The target is a bacterial S1 motif domain-containing protein. Its binding site spans several β-strands and their loops, where an aromatic and aliphatic patch lies among charged side chains.

Target sequence: MSAEGLQVAKDCIEGITAEVEVGKLYRGKVVSIKDFGCFVEVLPGKDGLVHISELANFRVKKTEDIVKDGDEIWVKCIGVDDKGRVKLSRKAAMEERKAEFSDDEEGGEGPDTSDDSEE

Starting antibody Fv: VH: QVQLVQSGAEVKKPGSSVKVSCKASGGTFSDYDYSWVRQAPGQGLEYLGEVYSYFGSTNYNKKFKGRVTITADKSTSTAYMELSSLRSEDTAVYYCARDGDYSTSWLDHIAYWGQGTMVTVSS VL: DVVMTQSPLSLPVTLGQPASISCRSSQSVETSYGYTYLNWFQQRPGQSPRRLIYKAKNRVSGVPDRFSGSGSGTDFTLKISRVEAEDVGVYYCMQDKQSSPTFGQGTKLEIK

The predicted pose of the binder on its target:
């Protein structure tokens, strides 16, 4: 049993979904920075790629201009490749959250939510 | 089964460039990242960079400051590494490597290795 | 860059005896959930490296069970429970969390 297999079993015991679902938003933690984007852990033991083109709605020169190792960011699962690796989008997540809060207009405090957990 | 077959040994002069090829089999080429690692005679291992073959996106070791160019050609299932402005210190065996298959993580690099390509830089 | 420091650099071992190789990273290579992106490789004389261990503790398929990995945070260990003649070679740790993977200096295992 691999370490990932053990973690999936623990998640099931705790009632946590083991798989990342296409179209769903996650508050993930940046675990690695690359020239082409970053990897974000969205569930225990599950990472996905935010390609540099998916970091913002403008051209990004360097990944580290937008995110740092250890940052918590909102991302949306936009696909899973044939190997089962997760693809994520920060820009899609920001647009979805922006639209959701604009429509709600209520002054009610969404607990722990902000449009961008970065400074 | 995964196989990474590299091009043959090269002898180069200082200031020139070398391009090493790595033909991959044993999986769909574009599903994997391909990394390049070198080993100078009697020395340890040094990462040069990688390419995600599907998107052509790259990551480079800053030590090489743009001397390294890594590419992928999915029509031939071949990754390439080009090192320019060669110096005697660049004499090494150059290895290509591919991602593993043991998890769905993007952070499972440098699992399978090619046979290596000796590059000798001498006057 | 994350510096990976191995000890010892030279490890003479009697056949059948255990061997232990230490690897220390200058920064944590562990996620907040406790997963580590630490790999171990073996390079036999005249051969390409091969991966033995991934994510600090997981043996690659086909690697003998006398090899095991342990550790967390910044301190990792590769153990060989009973050294065999075919285990001669150089062993490297590598971190694969940060922007550029980095390797330890290598530990040369020899039969004395």
């Amino acid at each position: 049993m691999s370490a990932e297999g053990l973690q999936v079993a623990k998640d099931c015991i705790e009632g946590i979904t083991a798989e990342v679902e296409v179209g769903k938003l996650y508050r993930g933690k940046v675990v690695s920075i690359k020239d082409f984007g970053c990897f974000v852990e969205v569930l225990p033991g599950k990472d996905g790629l935010v390609h540099i083109s998916e970091l913002a709605n403008f051209r990004v020169k360097k990944t580290e201009d937008i995110v740092k190792d250890g940052d918590e960011i909102w991302v949306k699962c936009i696909g899973v490749d044939d190997k089962g690796r997760v693809k994520l989008s920060r820009k899609a997540a920001m647009e979805e959250r922006k639209a959701e809060f604009s429509d709600d207009e209520e002054g009610g405090e969404g607990p722990d939510t902000s449009d961008d957990s970065e400074e | 089964q995964v196989q990474l077959v590299q091009s043959g040994a090269e002898v180069k002069k200082p200031g020139s460039s070398v391009k090493v090829s790595c033909k991959a089999s044993g999986g769909t080429f574009s599903d994997y990242d391909y990394s390049w690692v070198r080993q100078a005679p009697g020395q340890g291992l040094e990462y040069l960079g990688e390419v995600y073959s599907y998107f052509g996106s790259t990551n480079y070791n800053k030590k090489f400051k743009g001397r390294v160019t890594i590419t992928a050609d999915k029509s031939t299932s071949t990754a390439y590494m080009e090192l320019s402005s060669l110096r005697s210190e660049d004499t090494a065996v150059y290895y290509c490597a591919r991602d593993g298959d043991y998890s769905t993580s993007w952070l499972d690099h440098i699992a399978y290795w090619g046979q290596g390509t000796m590059v000798t830089v001498s006057s | 860059d994350v510096v990976m420091t191995q000890s010892p650099l030279s490890l003479p071992v009697t056949l059948g005896q255990p061997a232990s190789i230490s690897c220390r990273s200058s920064q944590s290579v562990e996620t907040s959930y406790g997963y580590t992106y630490l790999n171990w490789f073996q390079q036999r004389p005249g051969q390409s490296p091969r991966r033995l261990i991934y994510k600090a503790k997981n043996r690659v398929s086909g690697v003998p069970d006398r090899f095991s990995g342990s550790g967390s945070g910044t301190d990792f260990t590769l153990k060989i429970s009973r050294v065999e003649a075919e285990d001669v070679g150089v062993y490297y740790c590598m971190q694969d969390k940060q922007s550029s993977p980095t390797f330890g200096q290598g530990t040369k295992l020899e039969i004395k």

Residues are numbered sequentially along each chain, not by an antibody convention. All structures here are computed, so every effect on binding is a prediction rather than a measurement.

## Candidate 1

Light-chain p.Tyr37Ala is predicted to weaken binding. In the starting design, this CDR-L1 tyrosine only grazes target Asp47, yet the alanine variant cannot be placed reliably on the target. So marginal a contact does not explain the loss, although the ring may support neighbouring loops. The starting design remains the parent.

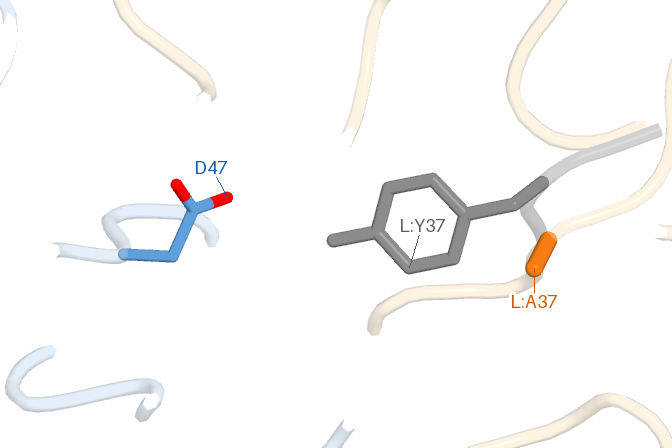
Light-chain p.Tyr37Ala beside target Asp47, with the old side chain gray, the new one orange and target residues blue. Only one of the repeated predictions is pictured each time, with dashes for its possible hydrogen bonds; only those that persist from model to model count as bonds in the text.

## Candidate 2

Heavy-chain p.Ser105Glu is expected to reduce affinity and is not kept. The CDR-H3 serine hydrogen-bonds to target Asp47, whereas the glutamate variant has no dependable binding geometry. A longer, negatively charged side chain probably both forfeits that bond and repels the aspartate.

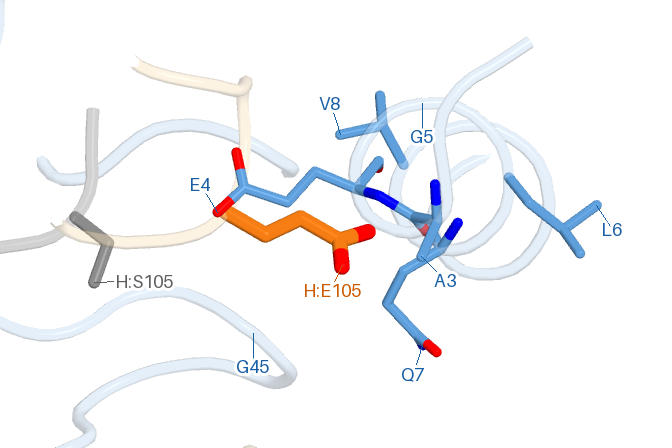
Heavy-chain p.Ser105Glu laid onto the parent's pose, with target Ala3 through Val8 and Gly45.

## Candidate 3

Light-chain p.Ser99Asp is predicted to be tolerated, leaving binding about the same. Either residue at this CDR-L3 position bonds to target Lys34 through its backbone, which may explain the indifference. Elsewhere, gains and losses appear to balance: heavy-chain Asp33 and Tyr54 engage target Arg85 and Lys87, respectively, while heavy-chain Asn59 and Tyr60 lose hydrogen bonds to target Asp35. The parent keeps serine.

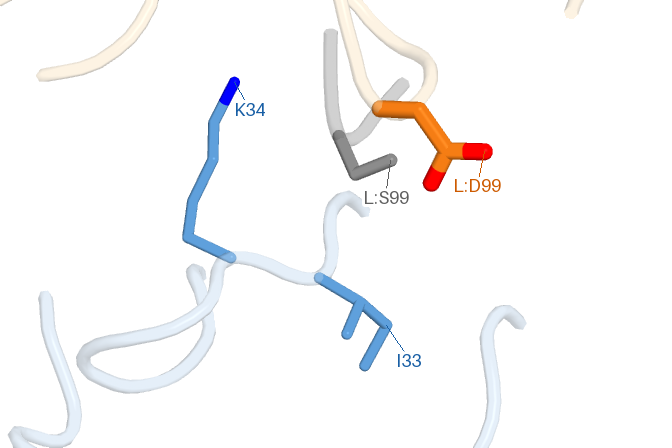
Light-chain p.Ser99Asp with target Ile33 and Lys34.

## Candidate 4

The combination of heavy-chain p.Asp31Asn, heavy-chain p.Leu107Met and light-chain p.Lys97Arg is predicted to bind more tightly and becomes the parent. In CDR-H3, methionine keeps leucine's packing against target Ser32 and Phe39 and also reaches Val31 and Asp47. In CDR-L3, arginine preserves the salt bridge to target Asp69 and the backbone hydrogen bond to Ser32, but rests against Val31 where lysine bonded to its backbone.

In CDR-H1, asparagine loses a backbone hydrogen bond to target Arg85 and only skims that residue, Asp82 and Lys83. Meanwhile, heavy-chain Asp33 gains a salt bridge to target Arg85. Fuller packing around target Val31 plausibly helps, but no single mutation can be credited.

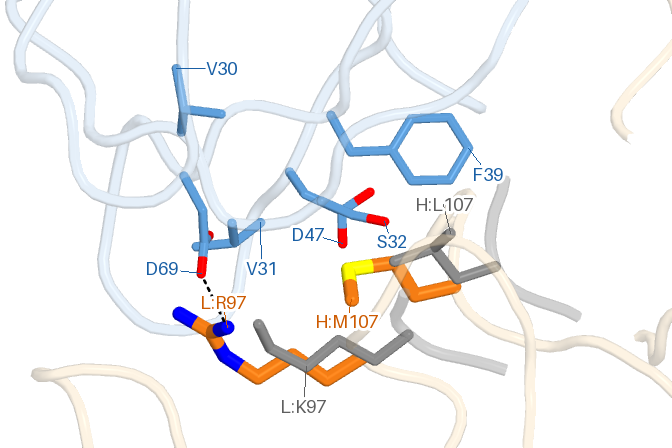
Heavy-chain p.Leu107Met and light-chain p.Lys97Arg with target Val31, Ser32, Phe39, Asp47 and Asp69.

## Candidate 5

With heavy-chain p.Trp106Arg, predicted binding is much weaker, and the parent stands. This CDR-H3 tryptophan lies against target Phe39, Gly48, Leu49 and Arg85. It also hydrogen-bonds to the backbone of target Val86 and, through its own backbone, to Asp47. No convincing complex emerges with arginine, which probably cannot replace the broad indole surface and would bring positive charge near target Arg85.

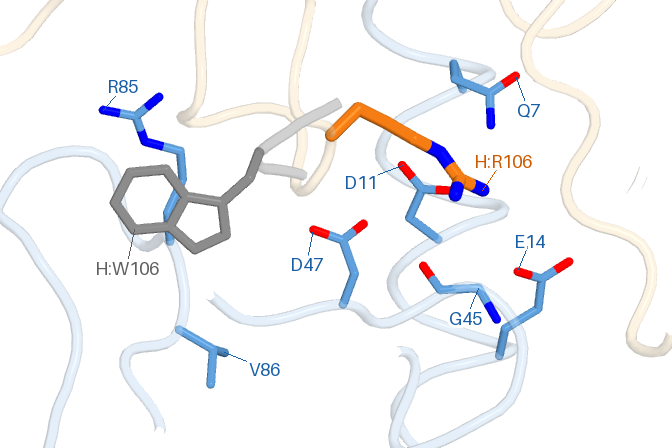
Heavy-chain p.Trp106Arg laid onto the parent's pose, with target residues including Asp47, Arg85 and Val86.

## Candidate 6

Heavy-chain p.Tyr52Met is predicted to be severely damaging and is discarded. The CDR-H2 tyrosine contacts target Phe36 and Phe39, and with methionine the antibody's placement becomes uncertain. Hydrophobicity alone seems insufficient here, as the two phenylalanines may need a flat, rigid ring as their partner.

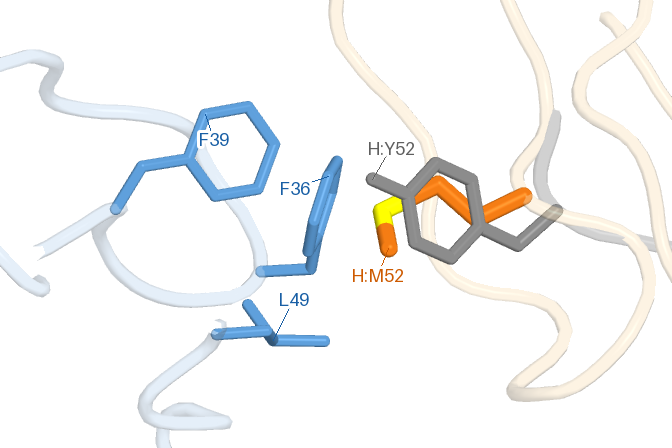
Heavy-chain p.Tyr52Met laid onto the parent's pose, with target Phe36, Phe39 and Leu49.

## Candidate 7

Heavy-chain p.Tyr54Glu is expected to enhance affinity and is carried forward. The parent's CDR-H2 tyrosine has no consistent target contact, whereas glutamate forms a salt bridge with target Lys87. It also approaches the like-charged target Asp81, but the attraction apparently outweighs that repulsion.

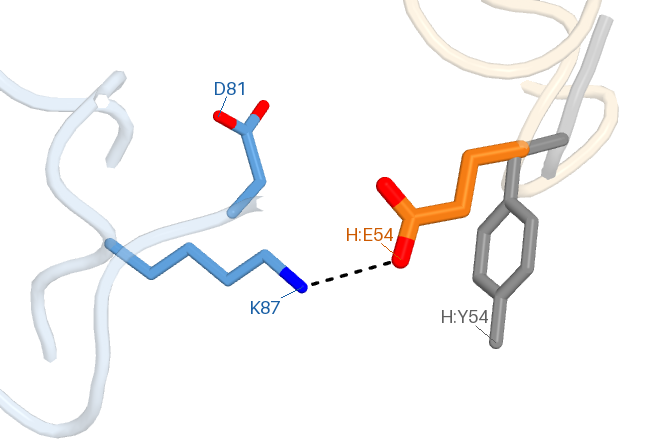
Heavy-chain p.Tyr54Glu with target Asp81 and Lys87.

## Candidate 8

The candidate carrying heavy-chain p.Thr58Tyr is predicted to bind more weakly, so threonine stays. This CDR-H2 residue brushes target Asp35 and Phe36, and tyrosine brushes only Phe36. The larger changes involve its neighbours: heavy-chain Glu50 loses its salt bridge to target Lys34, and heavy-chain Asn59 loses both its packing on Lys34 and its bond to the Asp35 backbone. The bulky ring may act indirectly by disturbing this network.

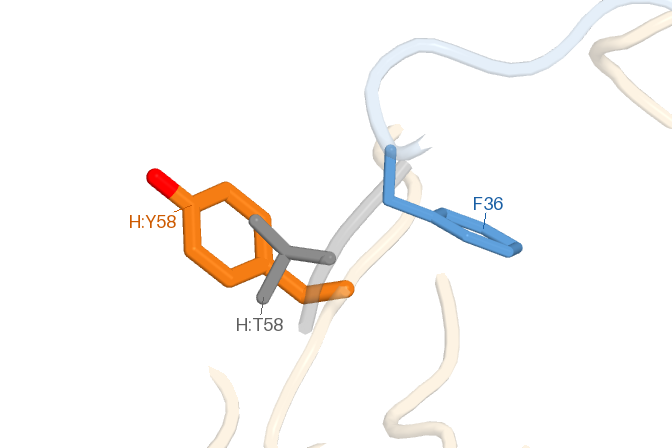
Heavy-chain p.Thr58Tyr with target Phe36.

## Candidate 9

Together, heavy-chain p.Gly100Ser and light-chain p.Tyr33Phe are predicted to strengthen binding, giving a new parent. The CDR-H3 serine retains glycine's backbone hydrogen bond to target Lys83, and the CDR-L1 phenylalanine sits against target Glu41, Leu43 and Pro44 as tyrosine does. Heavy-chain Glu54 loses both its bridge to target Lys87 and its proximity to Asp81.

These contacts do not clearly explain the gain. Serine may stiffen its loop, or phenylalanine may better suit the partly nonpolar surface, but this candidate does not separate the two.

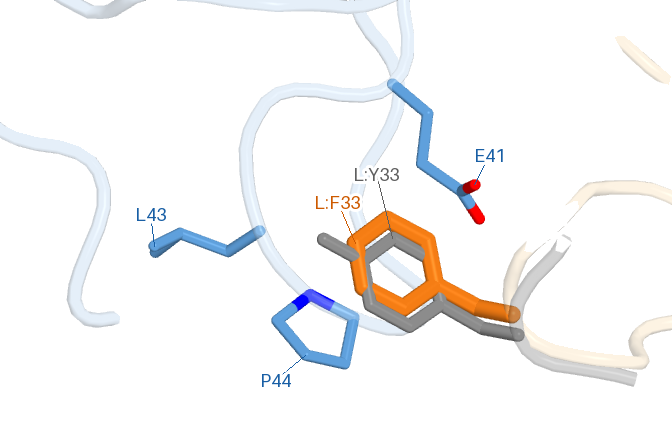
Light-chain p.Tyr33Phe, with the old binder laid onto the new pose, beside target Glu41, Leu43 and Pro44.

## Candidate 10

Heavy-chain p.Asp101Thr with light-chain p.Ser32Pro is expected to reduce affinity sharply, and neither is retained. The CDR-H3 aspartate makes no persistent target contact and the CDR-L1 serine scarcely reaches target Lys29, yet the variant lacks a well-defined binding mode. Loop shape may be responsible, since proline restricts the backbone and the aspartate could have a structural role.

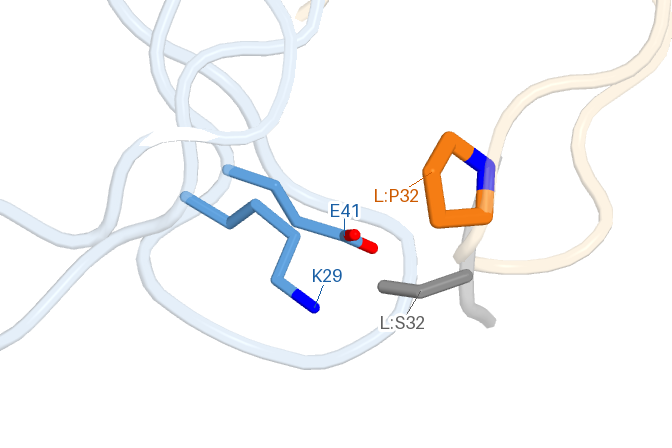
Light-chain p.Ser32Pro with target Lys29 and Glu41.

## Candidate 11

Predicted binding is weaker with heavy-chain p.Ser57Asn, light-chain p.Phe33Tyr and light-chain p.Val60Ile, leaving the parent unchanged. In CDR-H2, asparagine preserves serine's packing on target Phe36 and its hydrogen bond to His51. The restored tyrosine still meets target Glu41, Leu43 and Pro44, and neither valine nor isoleucine in CDR-L2 steadily engages the target. The contacts offer no explanation. The result fits a preference for light-chain Phe33 without isolating it.

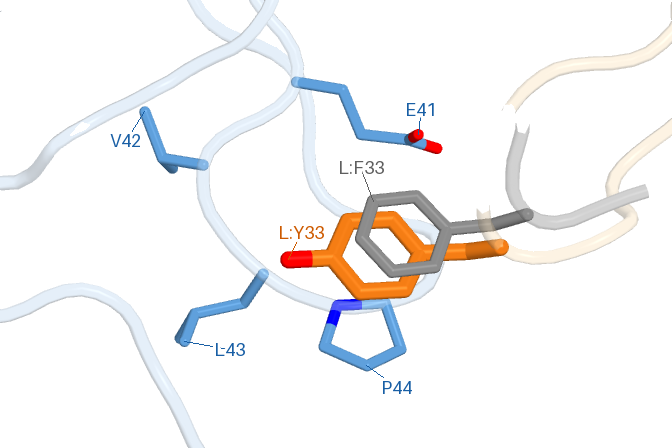
Light-chain p.Phe33Tyr with target Glu41, Val42, Leu43 and Pro44.

## Candidate 12

Pairing heavy-chain p.Asp99Thr with light-chain p.Val60Ala is predicted to be damaging, and both are dropped. The CDR-H3 aspartate forms salt bridges with target Lys83 and Arg85, while threonine holds no stable contact. Heavy-chain Asn31 also loses a backbone bond to target Arg85, present again in this parent, and heavy-chain Tyr32 leaves target Lys83.

New contacts from heavy-chain Asp33 to target Arg85 and from heavy-chain Met107 to target Asp47 apparently fail to compensate. The light-chain position has no lasting contact before or after, so the lost charge is the likelier cause.

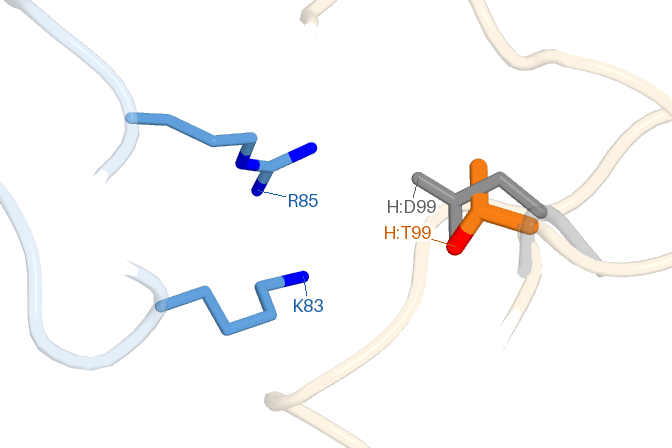
Heavy-chain p.Asp99Thr with target Lys83 and Arg85.

## Candidate 13

Heavy-chain p.Glu50Trp, light-chain p.Val60His and light-chain p.Ser61Gln are jointly predicted to weaken binding greatly, and none is kept. The CDR-H2 glutamate pairs with target Lys34, while the two CDR-L2 residues have no regular target partner. The variant yields no trustworthy arrangement. Replacing a salt bridge with a bulky neutral ring is the most direct explanation, though the light-chain mutations may contribute.

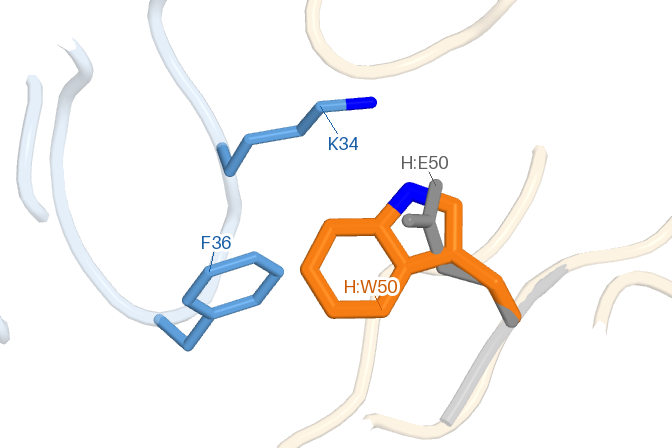
Heavy-chain p.Glu50Trp laid onto the parent's pose, with target Lys34 and Phe36.

## Candidate 14

With light-chain p.Val60Lys and p.Ser99Met, the antibody is predicted to bind far more weakly, so the parent is retained. Lysine, like valine, makes no sustained target contact. Methionine keeps the backbone hydrogen bond to target Lys34 and adds packing against Ile33 and Lys34, but the antibody shifts on the target. Accommodating the longer side chain may disturb the wider interface, although an effect of the added charge cannot be excluded.

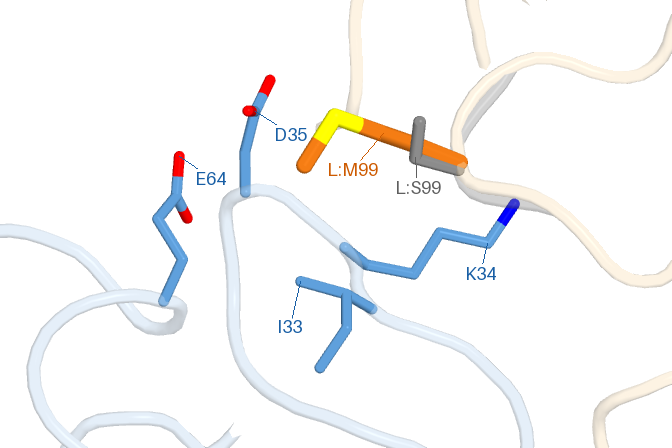
Light-chain p.Ser99Met with target Ile33, Lys34, Asp35 and Glu64.

## Resulting design

Candidate 9 is the best overall and is predicted to bind far more tightly than the starting Fv. It carries heavy-chain p.Asp31Asn, p.Tyr54Glu, p.Gly100Ser and p.Leu107Met, with light-chain p.Tyr33Phe and p.Lys97Arg.

Final sequence: VH: QVQLVQSGAEVKKPGSSVKVSCKASGGTFSNYDYSWVRQAPGQGLEYLGEVYSEFGSTNYNKKFKGRVTITADKSTSTAYMELSSLRSEDTAVYYCARDSDYSTSWMDHIAYWGQGTMVTVSS VL: DVVMTQSPLSLPVTLGQPASISCRSSQSVETSFGYTYLNWFQQRPGQSPRRLIYKAKNRVSGVPDRFSGSGSGTDFTLKISRVEAEDVGVYYCMQDRQSSPTFGQGTKLEIK

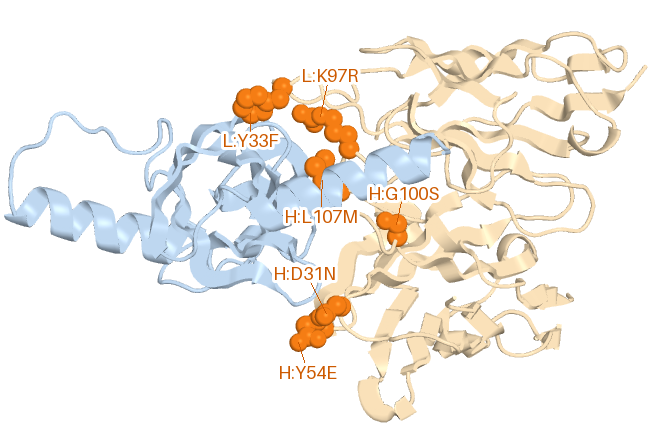
The whole final complex, with the target pale blue, the binder pale orange and side chains that differ from the start as orange spheres.

The predictions favor an aromatic core, with heavy-chain Trp106 against target Phe39 and Leu49 and heavy-chain Tyr52 against target Phe36. Heavy-chain Met107 and light-chain Phe33 extend the nonpolar packing, although each is supported only in combination with other mutations.

Around this core, they favor complementary polar groups: acids at heavy-chain positions 50 and 99 for target Lys34, Lys83 and Arg85, a base at light-chain position 97 for target Asp69, and a small hydrogen-bond donor at heavy-chain position 105 for target Asp47. Heavy-chain Glu54 is also predicted to be advantageous, though its salt bridge does not persist.

They disfavor removing the core rings or light-chain Tyr37, placing an acid opposite target Asp47, and a bulky ring at heavy-chain position 58. Less certainly, they argue against proline at light-chain position 32 and a long side chain at light-chain position 99. A residue with little target contact is not necessarily free to change.